# Side-chain recognition between a minibinder and general stress protein 16O

The target was general stress protein 16O from Atribacterota. Its site was largely helical, with hydrophobic side chains bordered by charged residues and neighboring loops.

Target sequence: MDTTKIQHYKKALLSIQTRINQLLTKEQSFLREFNPLTESLDEGDFSQATVDREMELLSRDALLQISKLVESALKKVESGTYGICERCQQEIPEGRLKALPYTPYCVSCQSIIEKKYEK

Starting minibinder, 71 residues: SELDRLYRALERLVASNPDLDPSLAFLADFTMHAARFYRPYVPRMSPDDRRSGESFVRDLIQFAMDLIRAL

Computed backbone of the complex, before any changes:
Amino acid sequence: MDTTKIQHYKKALLSIQTRINQLLTKEQSFLREFNPLTESLDEGDFSQATVDREMELLSRDALLQISKLVESALKKVESGTYGICERCQQEIPEGRLKALPYTPYCVSCQSIIEKKYEK
Amino acid sequence: SELDRLYRALERLVASNPDLDPSLAFLADFTMHAARFYRPYVPRMSPDDRRSGESFVRDLIQFAMDLIRAL
Repeated sequence: MDTTKIQHYKKALLSIQTRINQLLTKEQSFLREFNPLTESLDEGDFSQATVDREMELLSRDALLQISKLVESALKKVESGTYGICERCQQEIPEGRLKALPYTPYCVSCQSIIEKKYEK
Repeated sequence: SELDRLYRALERLVASNPDLDPSLAFLADFTMHAARFYRPYVPRMSPDDRRSGESFVRDLIQFAMDLIRAL
């Protein structure tokens, strides 16, 4: 993969990282200024308030998972291993990297991982 | 509303892509979930809180759609 294409993917990765950081900042600001879950405290139903709060935090988990993959991909750009499947060590096709620049796996290996370790 | 239109657009986009990569499927699922949680609380929000929540949900939906459309 040539240097121009690697710099293109690096820019895409950095853009995704910036957007995730902006989203996390907005979510945190929103939760601090308005916390709809605390309004359940006056009704004495702490179980429902806890469930609603945990579901909000799971939205953060989705963003943080992608952020972790982006950080790992950026380290691979620095070390010269970007675009290599972590499981089978083959080159990941450019079509997949264009669509999903942070992917650690080719499509085949991703399918195998999903079937064995789905959570 | 704009949020309703964006939510429906994301729903349709996910339905058109039944074999999404897990990271995108996970993001889309939680994005739609977050959008549903927001709506019951809108009437109880101050105007500033409503504006902040709308901005977050809008940007979250748009982020998910941008990643899926790149496929």

The binder's second helix ran from target L100 and Y102 past A62 toward F34, while its third lay along target I16, L23 and E27, forming salt bridges with R19 and K26. All structures and binding effects described here were computed, and experiments might show something different.

## 1. F63R

Replacing binder F63 with arginine was predicted to impair binding severely. The phenylalanine, on the third helix, had nestled among target I16, R19, I20, L23 and L63. The variant could not be placed reliably, but burying a positive charge among aliphatic groups, beside another arginine, was probably costly.

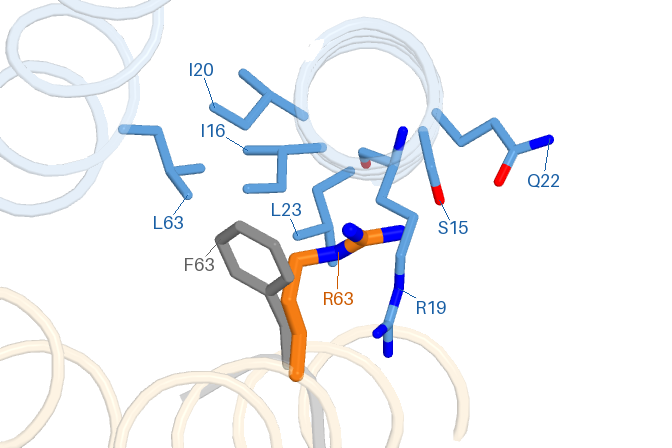
F63R is shown with the variant laid onto the parent's pose, the old side chain gray, the new one orange, and target residues including I16, R19 and L23 blue. Each close-up shows one of several predicted models, with close polar atoms joined by dashes; a bond that most other predictions lack is treated as absent in the text.

## 2. F37L, D49M and L67V

The combination of F37L, D49M and L67V was strongly disfavored by the calculation. In the parent, binder F37 had touched target D52 and M55, D49 had lain near target E33, and L67 had met target I16. No dependable pose emerged. Shrinking hydrophobic side chains may have outweighed any relief of charge repulsion.

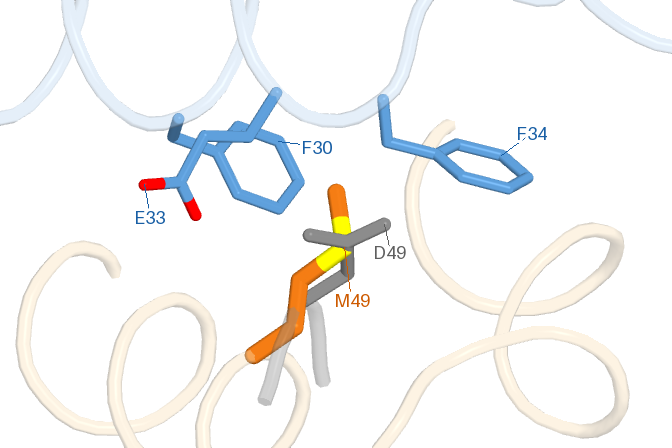
D49M is shown with target F30, E33 and F34.

## 3. F56L

The F56L variant was predicted to bind more tightly and became the parent. On the third helix, phenylalanine had contacted target L23, K26 and E27; leucine kept K26 and E27 but exchanged L23 for target F30. Binder L27 also gained target A62. The smaller, branched side chain may have let the helices settle more comfortably in this background.

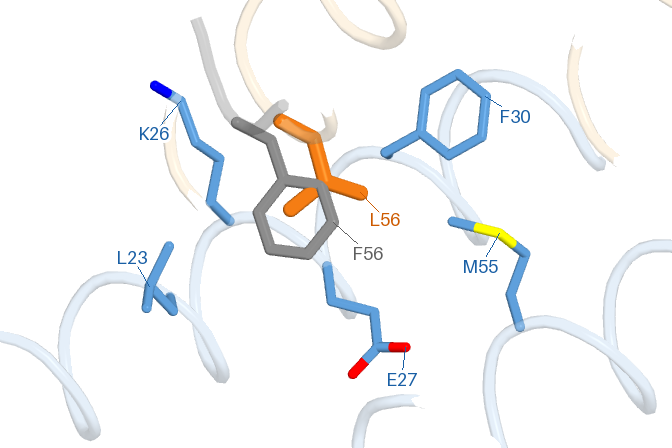
F56L appears beside target L23, K26, E27 and F30.

## 4. P40L and G53W

With P40L and G53W, predicted affinity was much lower. Binder P40 had made no lasting contact, and G53 had only grazed target F30. Tryptophan may have been too bulky for the space above the glycine, although the variant's placement was uncertain and neither replacement was tested alone.

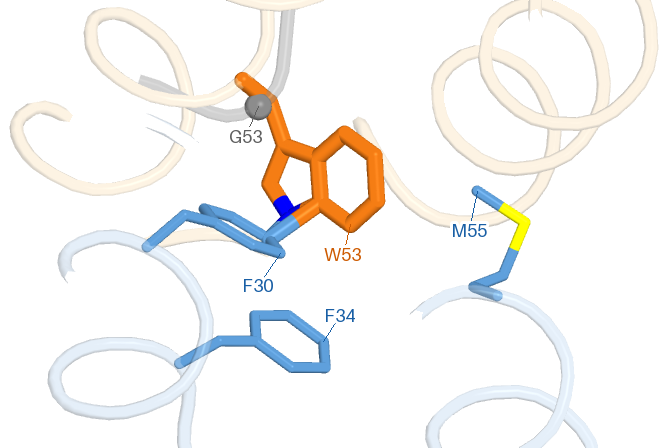
G53W is drawn with target F30, F34 and M55.

## 5. P40R and D49L

The calculation favored P40R with D49L, and both were carried forward. Binder R40, on the second helix, reached target F46, which proline had not engaged. On the third helix, D49 had touched target F34 while lying near the like-charged E33; leucine rested against both and added target F30. Binder F26, F30 and H33 also gained contacts.

Relief of repulsion, broader nonpolar contact and removal of a helical proline were all plausible contributors, but their shares could not be separated.

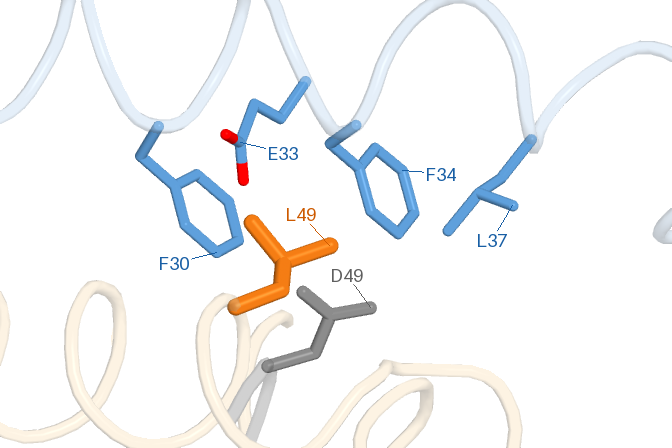
D49L is shown among target F30, E33, F34 and L37.

## 6. F26W, F37L and L60P

Together, F26W, F37L and L60P had a large negative predicted effect. The binder adopted a different pose, in which position 26 left target R60, D61, A62 and Q65 for a surface including I16, R19 and L23. Binder L37 retained only target L58, and P60 lost leucine's contacts with target L23 and L63. Proline may have disrupted the third helix, though either other replacement could have contributed.

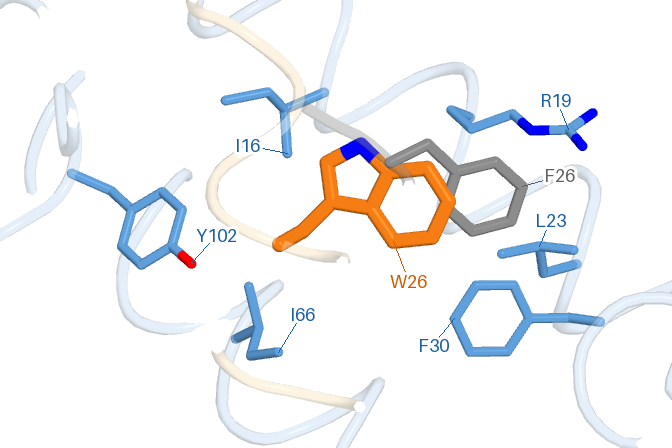
F26W is shown near target I16, R19, L23 and I66, with the old binder laid onto the new pose.

## 7. F30R, F63L and A70L

Predicted affinity was about the same with F30R, F63L and A70L, so the parent was retained. Binder R30, on the second helix, traded part of the ring's packing for hydrogen bonds to the backbone of target L57 and L58. Leucine at binder position 63 kept only target R19 and L23, whereas L70 lay against target A99 and P101. Gains and losses may have offset each other.

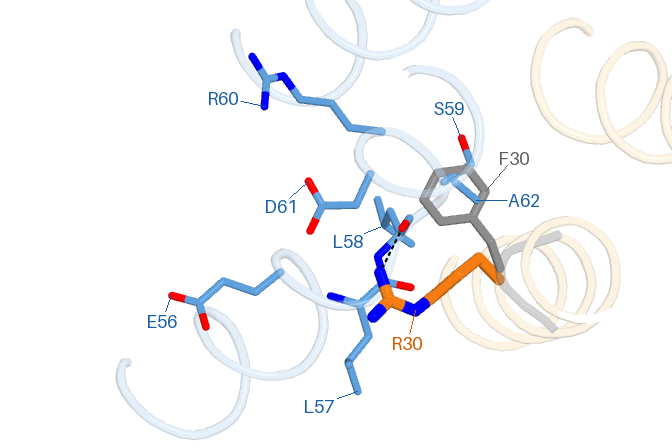
F30R appears alongside target L57, L58, S59 and A62.

## 8. F26L, R44H and L56F

The variant carrying F26L, R44H and L56F was neither favored nor disfavored by the calculation. Binder L26 kept only target A62, and H44 stayed against target L41 and F46 without arginine's backbone hydrogen bond. The restored F56 lost target F30, which binder Y38 picked up, perhaps in compensation.

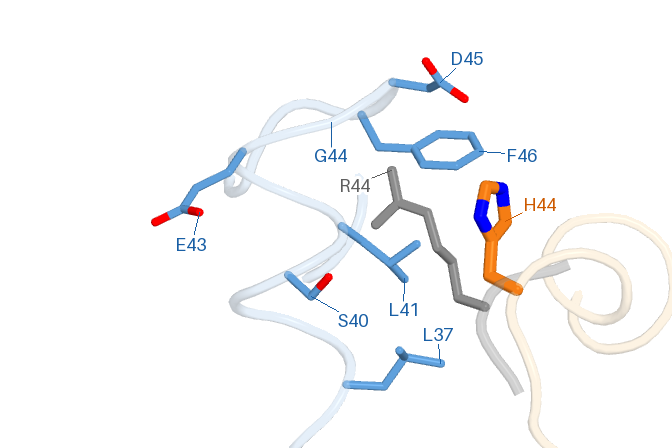
R44H is drawn with target residues including L41 and F46.

## 9. F30R and L56F

Pairing F30R with L56F left predicted binding essentially unchanged. Binder R30 again hydrogen-bonded to the backbone of target L57 and L58, while binder Y38 again took over target F30 from position 56. Leucine's earlier advantage at that position may therefore have depended on the surrounding sequence.

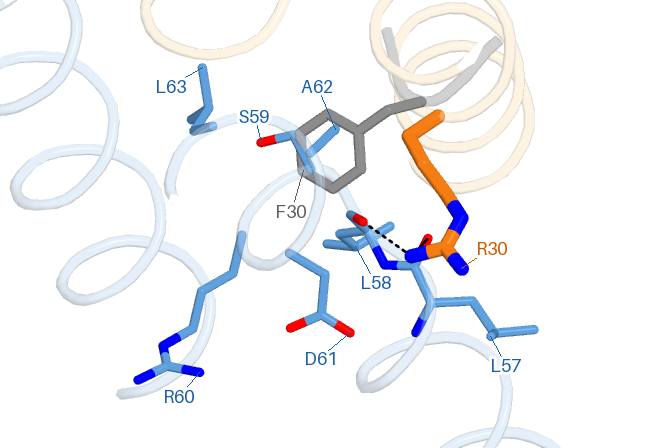
F30R is shown against the target segment from L57 to L63.

## 10. L71Q

The predicted effect of L71Q was neutral. The binder's terminal leucine had only brushed target A99, and glutamine made fuller contact with it, while binder R40 lost target F46. A chain end is often exposed to water, which could explain the tolerance of a polar amide.

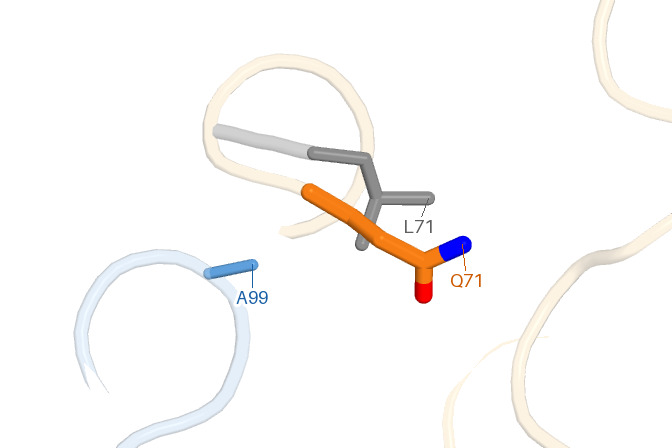
L71Q appears next to target A99.

## 11. F30R

On its own, F30R made no appreciable difference to predicted affinity. Phenylalanine had contacted target L58 and R60 through L63; arginine lay along target L57, L58, S59 and A62 and hydrogen-bonded to the L58 backbone. Its aliphatic stem and polar tip apparently made an adequate substitute for the ring.

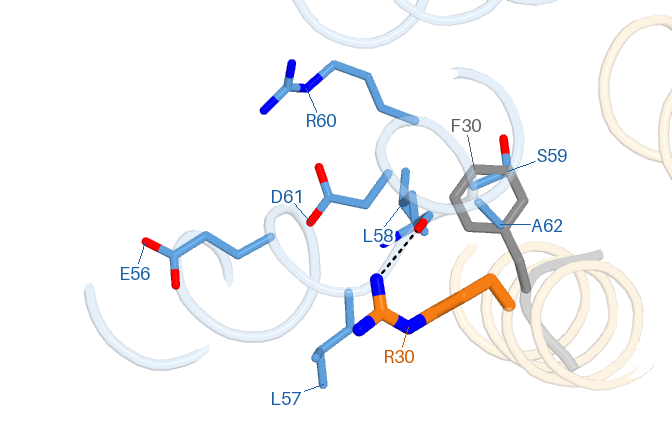
F30R is drawn beside the target segment from E56 to A62.

## 12. D48S and L56F

A variant with D48S and L56F was predicted to bind about as tightly as the parent. Binder S48 skimmed target E33, where aspartate had made no stable contact. Binder F56 exchanged target F30 for L23, and binder Y38 once more met target F30, suggesting an alternative way to cover that ring.

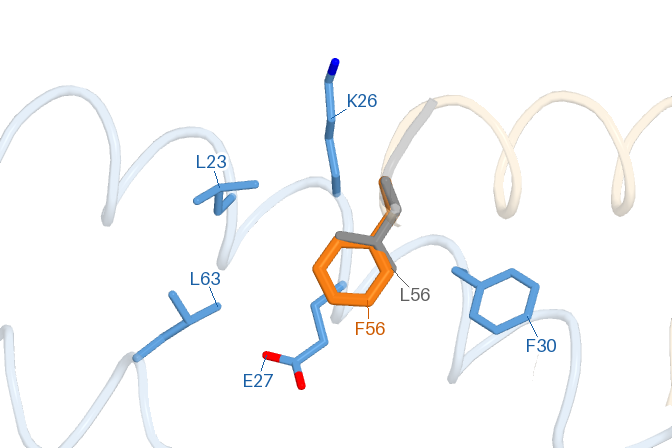
L56F is shown with target L23, K26, E27 and F30.

## 13. D48S

D48S alone had no clear effect on predicted binding. The serine, on the third helix, made only glancing contact with target E33, and binder S46 gained a hydrogen bond to that glutamate. At the interface rim, such a bond may have offered little over hydration.

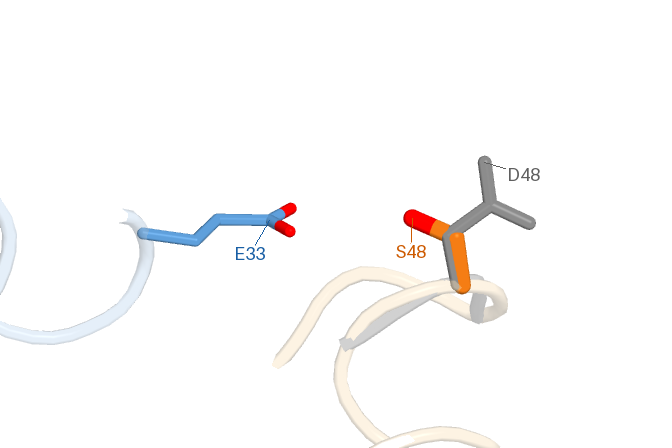
D48S appears near target E33.

## 14. F63Y

The F63Y variant was predicted to bind more weakly. Tyrosine retained target R19, I20 and L23 but lost I16 and L63. Binder D66 also lost its salt bridge to target R19, and binder L67 parted from target I16. The added hydroxyl probably fitted poorly in this nonpolar patch and disturbed the next helical turn.

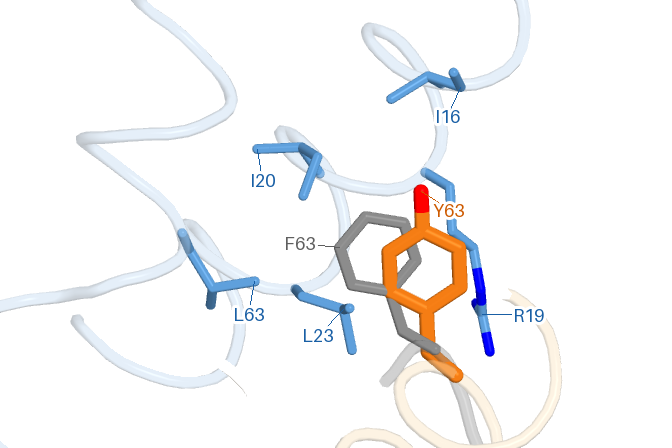
F63Y is drawn among target I16, R19, I20, L23 and L63.

## 15. F30R and D48S

Combining F30R and D48S left predicted affinity level with the parent's. Binder R30 hydrogen-bonded to the backbone of target L58, and S48 remained at the fringe of target E33. Other contacts came and went, but the result matched the neutrality of each replacement alone.

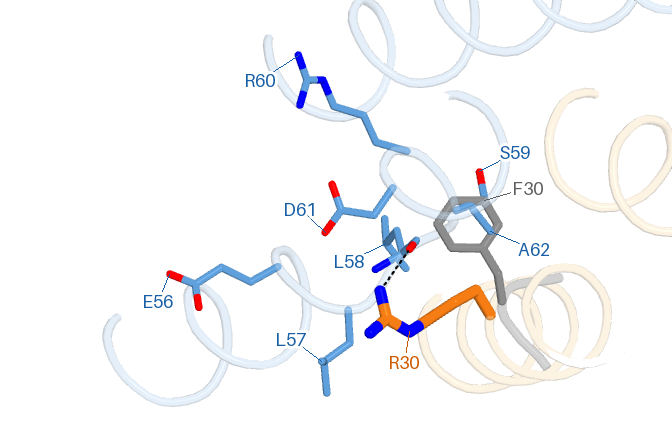
F30R is shown near target L57, L58 and A62.

## 16. S23W and R44I

S23W with R44I was predicted to impair binding greatly. Binder S23 had hydrogen-bonded to target Y102; tryptophan instead met target Q65 and L69 in a shifted pose. Position 44 left target L41 and F46 for F34. The salt bridge from binder D21 to target R96 disappeared, as did contact between binder L24 and target L100. Both ends of the second helix had changed, so neither replacement could be blamed alone.

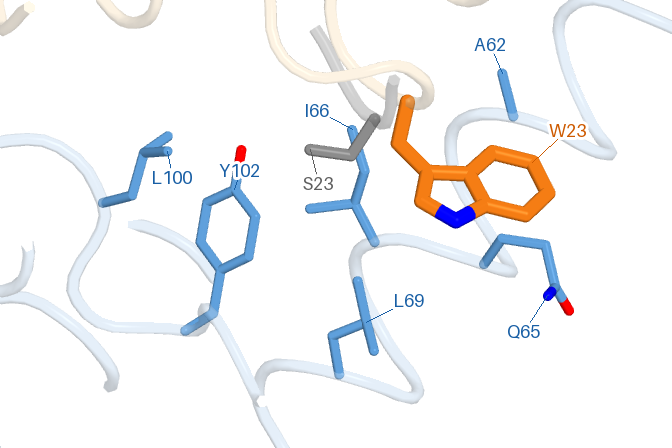
S23W appears with target Q65, L69, L100 and Y102.

## 17. F30E

The calculation was indifferent to F30E. Glutamate gave up most of the ring's packing, keeping target A62, but hydrogen-bonded to the backbone of target D61 and A62. Those bonds may have balanced the lost packing and the nearby negative charge of D61.

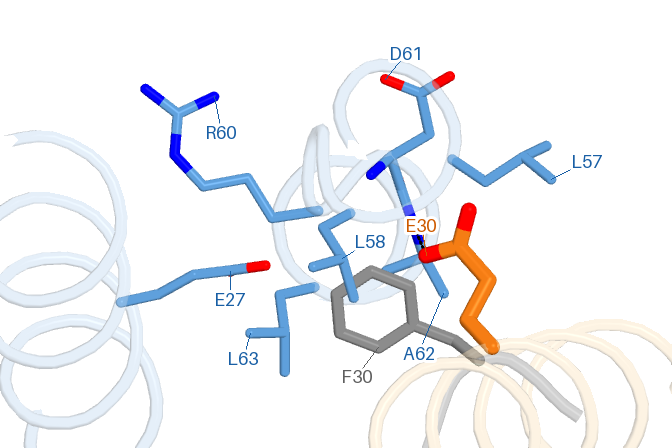
F30E is drawn with target L58, D61 and A62.

## 18. F30R, R44Y and L71Q

The set of F30R, R44Y and L71Q was predicted to improve binding and gave the new parent. Binder R30 lay against target L57, L58 and A62, and Q71 against target A99. Binder Y44 kept arginine's contacts with target L41 and F46 but lost its backbone hydrogen bond.

F30R and L71Q had each been neutral alone, and an aromatic ring could plausibly suit the nonpolar L41 and F46. R44Y was never isolated, however, so a joint effect remained possible.

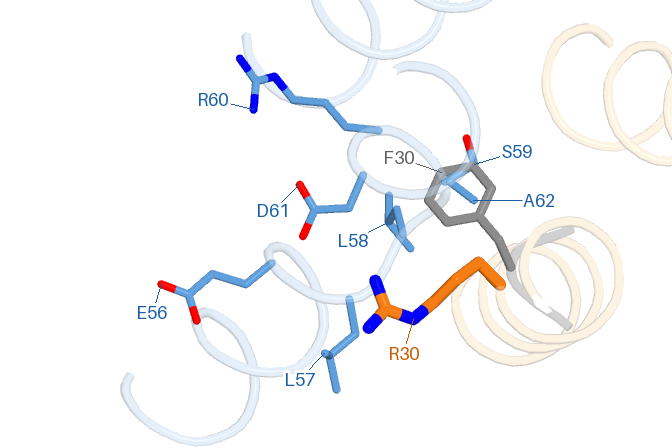
F30R is shown beside target L57, L58, S59 and A62.

## 19. L27M and L60A

Predicted affinity was lower with L27M and L60A, and neither was kept. Binder L27 had contacted target A62, L63 and I66, whereas methionine reached only I66. Binder L60 had met target L23 and S59, whereas alanine scarcely reached L23. Thinner packing from both helices was the likely cause.

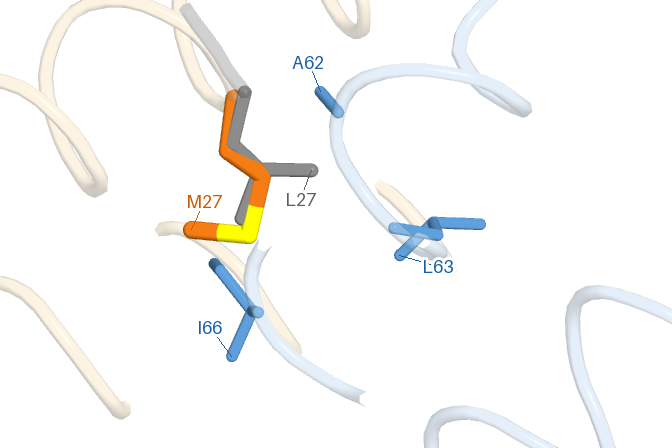
L27M appears with target A62, L63 and I66.

## The resulting design and the target's preferences

Variant 18 was the best overall, with a confidently modelled interface and much higher predicted affinity than the start. It carried F30R, P40R, R44Y, D49L, F56L and L71Q.

Final sequence: SELDRLYRALERLVASNPDLDPSLAFLADRTMHAARFYRRYVPYMSPDLRRSGESLVRDLIQFAMDLIRAQ

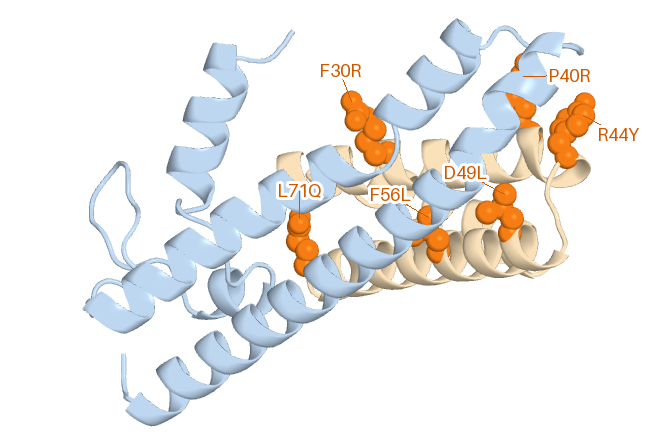
The final complex is shown with the target pale blue, the binder pale orange, and side chains differing from the start as orange spheres.

The predictions favored a hydrophobic binder face with polar contacts at its edges. The clearest preference was for phenylalanine at binder position 63, against target I16, I20 and L23. Tyrosine and especially arginine were disfavored there, while leucine was tolerated in one combination. The favored design also kept binder L27, F37, L60 and L67 for packing, S23 for its hydrogen bond to target Y102, and D59 and D66 opposite target K26 and R19, although none was tested singly.

Around target F30 and F34, the predictions favored designs with leucine at binder position 49 and, depending on context, 56. Near target L41 and F46, they favored combinations containing a long arginine at binder position 40 and an aromatic tyrosine at 44. Binder positions 30, 48 and 71 accepted varied chemistry. The disfavored combinations suggested avoiding bulky residues at 23 and 53, proline within the third helix, and smaller side chains at 37, 60 and 67.